# Nanobody variants against a DUF371 domain-containing protein

The starting design was a 117-residue nanobody (VHH), modelled with its three CDR loops and part of its framework against a DUF371 domain-containing protein from Nitrososphaerota. All structures and binding effects described here were computed rather than measured.

Target sequence: MLTEEIQFCGHKNIRSLHTRTIEITKDPNLTLNGDCIIGVSATKSCSDLTSAMKNKIRRNRSIVEIDLIVEPFSIKIHGIGNDNLLLTHLHDIVLRKSNFICDRTLCLSCNVSAIQIPRKMIDLLKDPSKQGLLVIGVE

Starting design: EVQLVESGGGLVQPGGSLTLSCAASGFTIGLFEVAWYRQAPGKKRELVAFISTKGSAQYMDSVKGRFTISRDNAKNSVYLQMNSLRAEDTAVYYCAADNEDVEYESWGQGTLVTVSS

Backbone model:
């Protein structure tokens, strides 16, 4: 399994209430309107993923495993890669429950969206000094 | 009623051109990311082209240089100009629009394009 890690920070305005997506962004700013965003100041965007990782995600039916870690808690998220994924956005990464592809889309058909992330993890992420980790794994 | 409607499909000879349109009603398509997909019989649906809300376009390699996606926000529409058509472009073409801030994603019903002598 090839893995890649992305670190991000919390923010006071994180709500994590979006019913269809999860997002992290390199942008340090977040308003109360960003219901999908669970992390800011991310160390990588879609564009920044290694070529090896992008190639594995861009395979039809590739299983994308994502560990979301906000110590001391973690959850596993599953999605599916696709050979049409663009992986070109300079700031954002989006996990989608749907099959819509845009330049921010990392994976499709995800089993978890922002609203389903345990609130105890989200409450920790409301502290701007808290860090979280997104570990992307693809067979 | 909120919907996307594709039009402009039809029968065309190899090397010919066709313009597809994707018209939105009930929402402002200029606030949405939009993509064209296609599905040939017995094949999976595949991305053709994407356009951001700011008009930045990206294409799959199979259509790059032949197809152009564009916006006309005054007509609340997105277009796919298809040039130098080939038999392998034969498919049902779908447009889809997404705006994450309002949690809205819409797909059209499709328009058939047949490239045949």

Residues were numbered sequentially along each chain, without an antibody numbering scheme. CDR3 lay across target His18 to Thr21 and reached target Val94, Arg96 and Arg104, while several binder side chains gathered around target Phe100. CDR2 covered target Leu86, Thr88, Cys102 and Asp103. In the framework, binder Tyr37 hydrogen-bonded to the backbone of target Ile101, and binder Leu47 and Met60 rested against target Asn84.

Each variant was made from, and compared with, the baseline, meaning the best design up to that point. All mutations were in the binder.

## 1. p.Asp98Phe

In CDR3, Asp98 formed a salt bridge with target Arg96 and lay against target Phe100. The phenylalanine variant ranked far lower, and the model could not place it reliably on the target. A bulky ring with no hydrogen-bonding group probably fitted poorly beside the arginine.

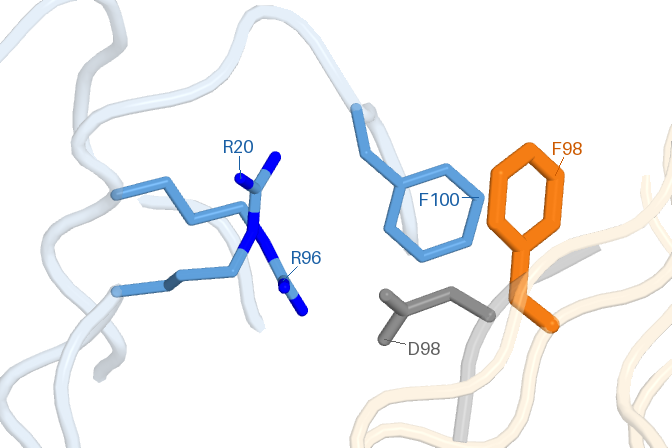
Close-up of p.Asp98Phe, with the old side chain in gray, the new one in orange, and target Arg20, Arg96 and Phe100 in blue. Here and below, any dashes link polar atoms that lie close in one sampled model; the text counts only contacts that most of the models share.

## 2. p.Tyr104Leu

Binder Tyr104, also in CDR3, had no persistent contact with the target. With leucine there, the design was predicted to bind far better and became the baseline. Leucine made no lasting contact either, so contacts did not explain the gain, although an effect on loop shape was possible.

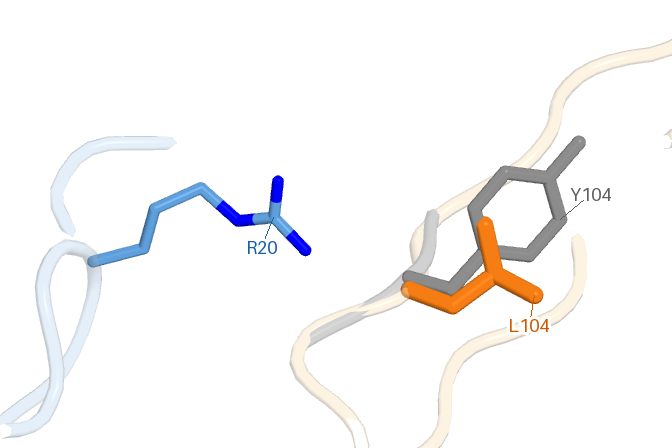
The p.Tyr104Leu mutation, shown with target Arg20.

## 3. p.Glu100Tyr

CDR3 residue Glu100 touched target Thr21, Cys36 and Val94, and its backbone hydrogen-bonded to target His18. Its carboxylate paired with target Arg96 and Arg104 but lay near the like charge of target Glu23. Tyrosine was disfavored by the calculation. It kept the backbone bond, contacted target His18, Cys36 and Arg104, and hydrogen-bonded to target Glu23 and Arg104. These gains may not have offset losing both the salt bridges and the packing against target Thr21 and Val94.

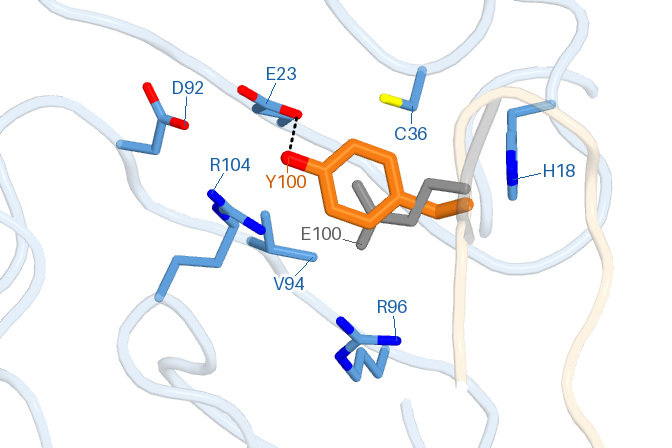
The p.Glu100Tyr mutation among target His18, Glu23, Cys36, Val94 and Arg104.

## 4. p.Glu100Leu

The same glutamate, lying between two target arginines and target Glu23, was changed to leucine. This variant ranked higher and was carried forward. Leucine preserved the backbone bond to target His18 and the contacts with target Thr21, Cys36 and Val94, while binder Glu103 no longer sat near target Asp35. Nonpolar packing without charge repulsion was apparently worth more here than the salt bridges.

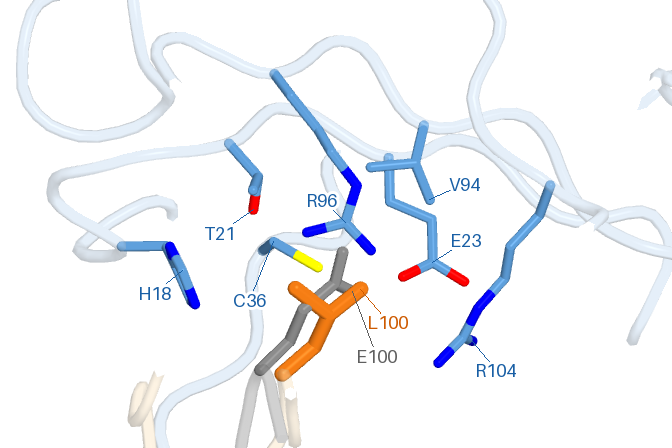
View of p.Glu100Leu with target Thr21, Glu23, Cys36 and Val94.

## 5. p.Gln58Tyr/p.Glu105Met

Gln58 in CDR2 lay against target Leu86 and Thr88, hydrogen-bonding to the latter. Glu105 in CDR3 hydrogen-bonded to target Ser98 and touched target Phe100. By the model, the double mutant was much less likely to bind. No dependable binding arrangement emerged. Disruption of either hydrogen bond could have contributed, but the two effects could not be separated.

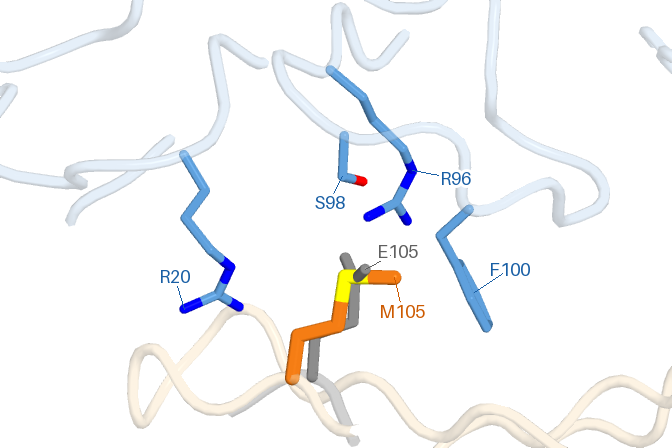
The p.Glu105Met mutation beside target Arg20, Arg96, Ser98 and Phe100.

## 6. p.Glu33Asp/p.Leu100Met

Glu33 in CDR1 touched target Phe100 and Cys102 and formed a salt bridge with target Arg104, close to the negative charge of target Asp103. Binder Leu100 rested on target Thr21, Cys36 and Val94. The pair of mutations was computed to be favorable, and both entered the baseline.

The shorter Asp33 lost target Cys102 but kept its other interactions. Met100 retained leucine's contacts and added target Arg96, and binder Glu103 again approached target Asp35. Methionine's flexible reach may have helped, though neither mutation could be credited alone.

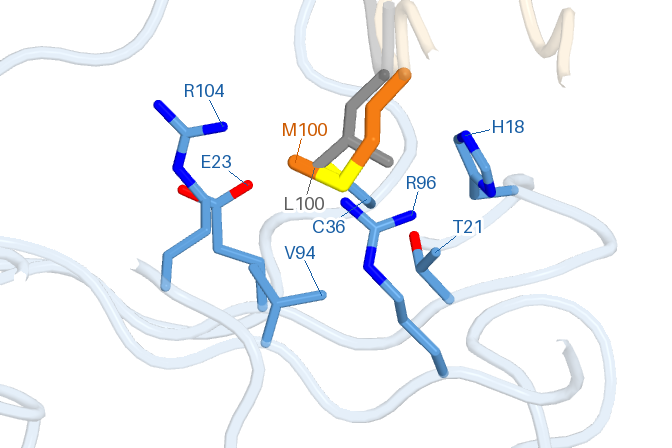
View of p.Leu100Met with target Thr21, Cys36, Val94 and Arg96.

## 7. p.Gln58His/p.Met100Leu

Binder Gln58 engaged target Leu86 and Thr88, while binder Met100 extended to target Arg96. Changing both gave a design predicted to bind far worse. His58 touched only target Leu86, Leu100 fell short of target Arg96, and binder Glu105 lost a salt bridge with target Arg20. Since leucine had served in an earlier baseline, the missing hydrogen bond to target Thr88 was a plausible cause, but it was not isolated.

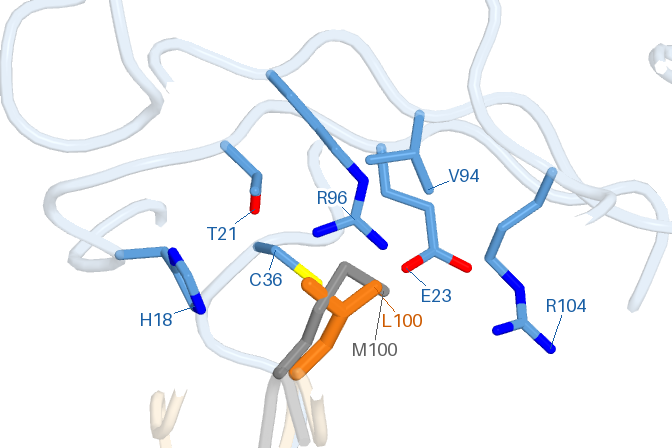
The p.Met100Leu mutation among target Thr21, Cys36, Val94 and Arg96.

## 8. p.Ala35Ser/p.Phe50Tyr

Ala35 in CDR1 only grazed target Phe100 and Ile101, whereas Phe50 in CDR2 covered target Leu86, Cys102 and Asp103. The variant ranked about level with the baseline and was not retained. Ser35 met target Phe100 and hydrogen-bonded to the backbone of target Ile101, a residue that binder Leu47 now also touched. Tyr50 kept the ring's contacts and hydrogen-bonded to target Asp103. The new bonds may only have repaid the cost of removing water from the hydroxyl groups.

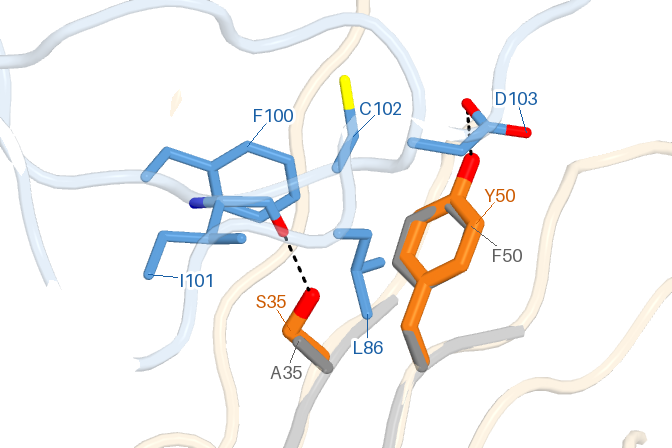
The p.Ala35Ser/p.Phe50Tyr pair with target Leu86, Phe100, Ile101, Cys102 and Asp103.

## 9. p.Phe50Leu

Leucine replaced the binder ring that spanned target Leu86, Cys102 and Asp103. The calculation disfavored this mutation. Leu50 lost target Leu86, and binder Gln58 stopped packing against target Leu86 and Thr88. New contacts, from binder Gln58 to target Asp103 and from binder Ala35 to target Phe100, evidently did not compensate. The broad ring probably filled this surface better and supported the neighboring glutamine.

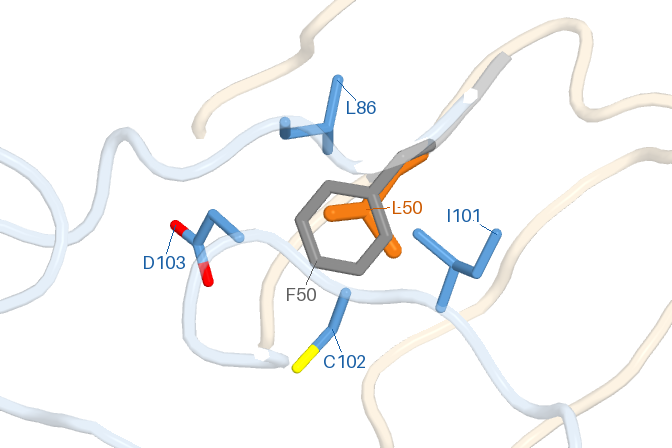
Close-up of p.Phe50Leu with target Leu86, Ile101, Cys102 and Asp103.

## 10. p.Ala96Thr

At the base of CDR3, Ala96 sat against target Phe100. Threonine made the design less likely to bind, by the model. It still touched target Phe100, but binder Trp107 lost its own contact with that ring, suggesting that the branched side chain crowded a snug site.

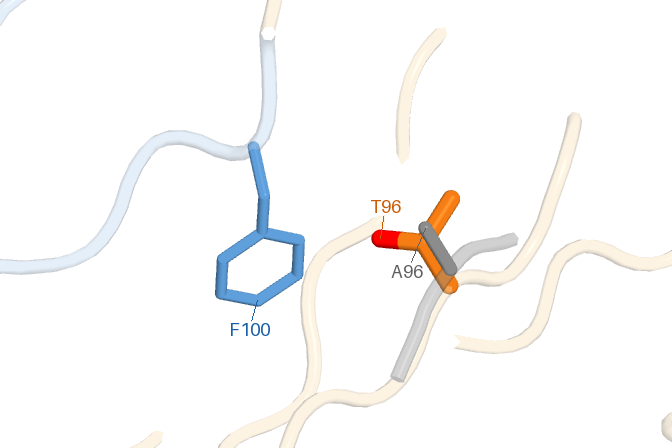
The p.Ala96Thr mutation beside target Phe100.

## 11. p.Asp98Asn

Binder Asp98, which paired with target Arg96 and touched target Phe100, was exchanged for its neutral amide counterpart. Predicted binding was essentially unchanged, and the baseline kept aspartate. Asn98 maintained the packing and replaced the salt bridge with a hydrogen bond to the same arginine. Small size and polarity therefore seemed to matter more than charge.

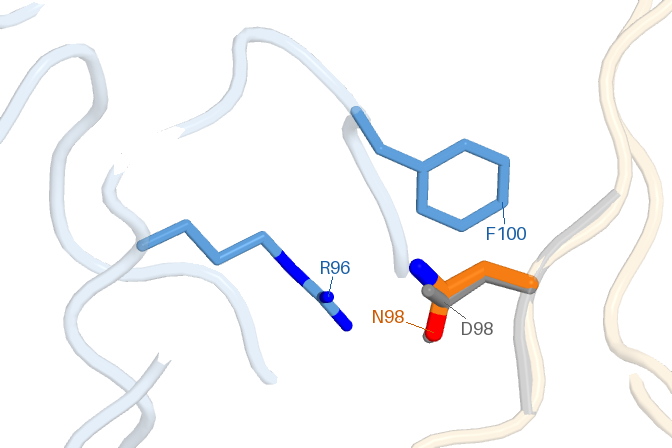
View of p.Asp98Asn with target Arg96 and Phe100.

## 12. p.Met100Glu

Binder Met100, in contact with target Thr21, Cys36, Val94 and Arg96, was returned to the starting glutamate. The variant ranked lower. Salt bridges to target Arg96 and Arg104 reappeared, but so did the like charge near target Glu23, and packing against target Thr21 and Cys36 was lost. This supported the inference that the site preferred a flexible nonpolar chain despite its charged surroundings.

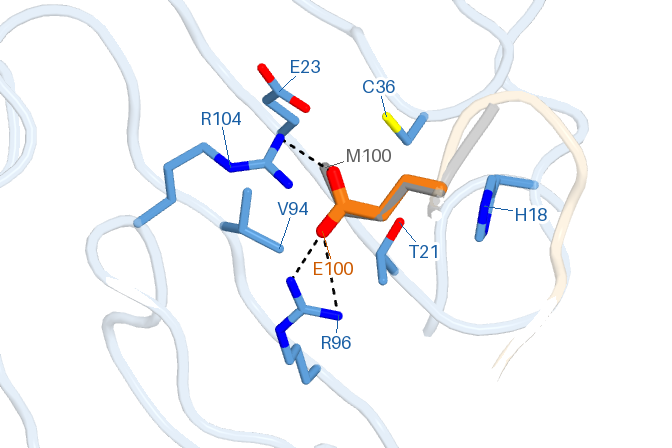
The p.Met100Glu mutation among target Glu23, Val94, Arg96 and Arg104.

## 13. p.Ala97Ile/p.Asp98Phe

In CDR3, Ala97 brushed target Phe100, and Asp98 contacted both that ring and target Arg96. Together the mutations were computed to be strongly unfavorable, and the model found no convincing placement for the binder. Because p.Asp98Phe alone had behaved similarly in variant 1, it was probably sufficient to explain the drop. The effect of isoleucine remained unknown.

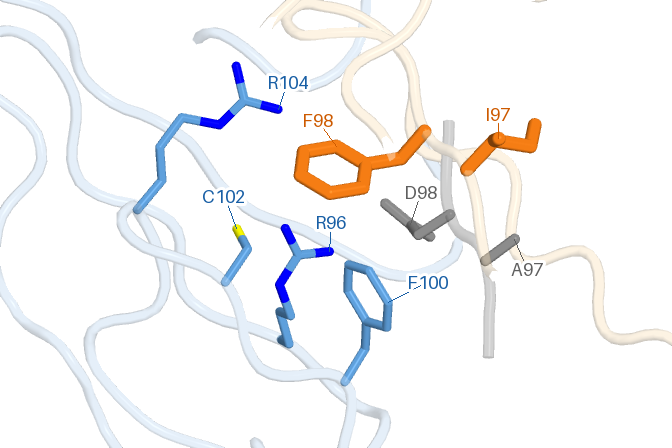
The p.Ala97Ile/p.Asp98Phe pair with target Arg96, Phe100, Cys102 and Arg104.

## 14. p.Phe50Ile

Binder Phe50, lying over target Leu86, Cys102 and Asp103, was changed to β-branched isoleucine. The result ranked far below the baseline. Ile50 touched target Phe100 and Cys102 but neither of the ring's other partners, and binder Gln58 no longer packed against target Thr88. A branched aliphatic chain seemed unable to reproduce the flat aromatic face.

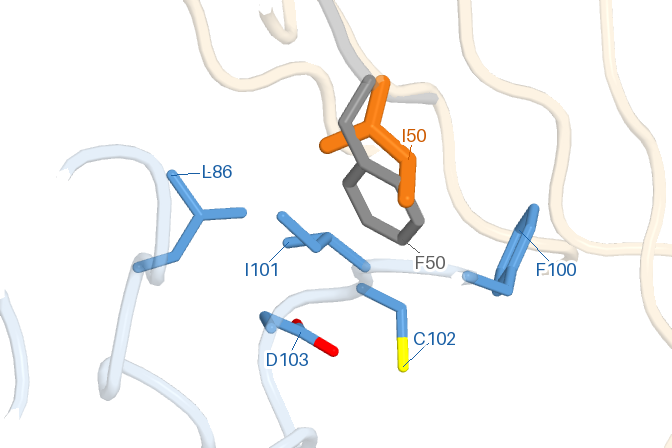
Close-up of p.Phe50Ile with target Leu86, Phe100, Cys102 and Asp103.

## 15. p.Phe50Val

The smaller valine took the place of the same ring over target Leu86, Cys102 and Asp103. This design was predicted to bind worse. Val50 kept target Leu86 and Cys102 but lost target Asp103, while binder Ala35 settled against target Phe100. Loss of aromatic surface was again the likely reason, although the contacts did not clearly explain why isoleucine fared worse than both valine and leucine.

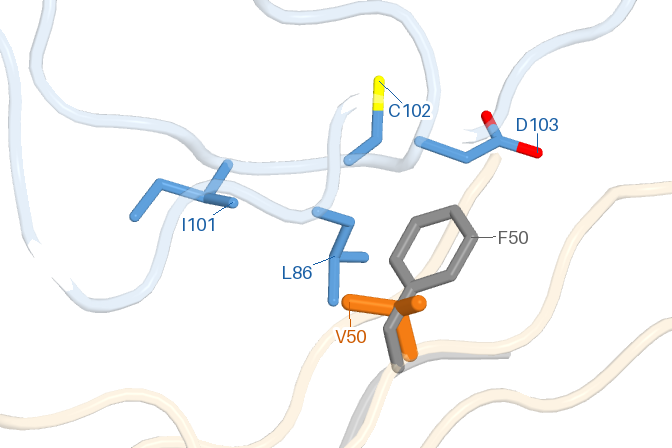
View of p.Phe50Val with target Leu86, Ile101, Cys102 and Asp103.

## Overall best design and target preferences

The best design was variant 6, which carried p.Glu33Asp/p.Glu100Met/p.Tyr104Leu relative to the start. It ranked far higher than the starting design, and its interface was predicted with confidence.

Final design: EVQLVESGGGLVQPGGSLTLSCAASGFTIGLFDVAWYRQAPGKKRELVAFISTKGSAQYMDSVKGRFTISRDNAKNSVYLQMNSLRAEDTAVYYCAADNMDVELESWGQGTLVTVSS

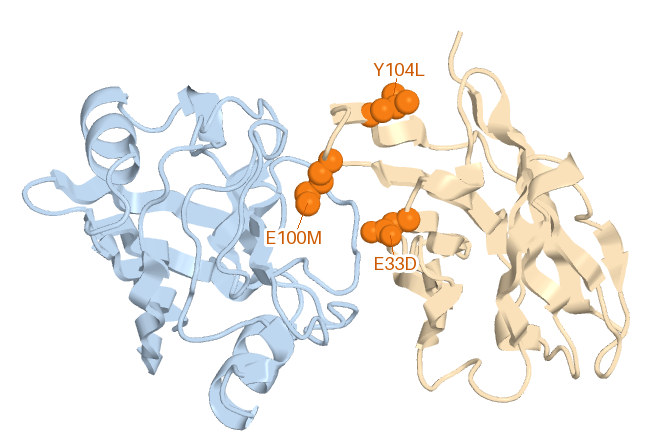
The whole final complex, with the target in pale blue, the binder in pale orange and the side chains that differ from the start as orange spheres.

The predictions favored a binder that surrounded target Phe100, using binder Asp33, Ala96, Asp98, Glu105 and Trp107, and covered the patches around target Leu86 and Val94. At binder position 100 they preferred methionine or leucine to glutamate, and glutamate to tyrosine. They favored an aromatic ring at binder position 50, alanine at 96, and a small polar partner for target Arg96 at 98, either aspartate or asparagine. Leucine was strongly preferred to tyrosine at binder position 104, despite making no stable contact.

An acidic residue at binder position 33 paired with target Arg104. Binder Gln58 and Glu105 appeared worth keeping for their hydrogen bonds, although these three positions were changed only in double mutants. The clearest things to avoid in the binder, by the model, were a bulky ring at 98, branched aliphatic chains at 50 and added bulk at 96.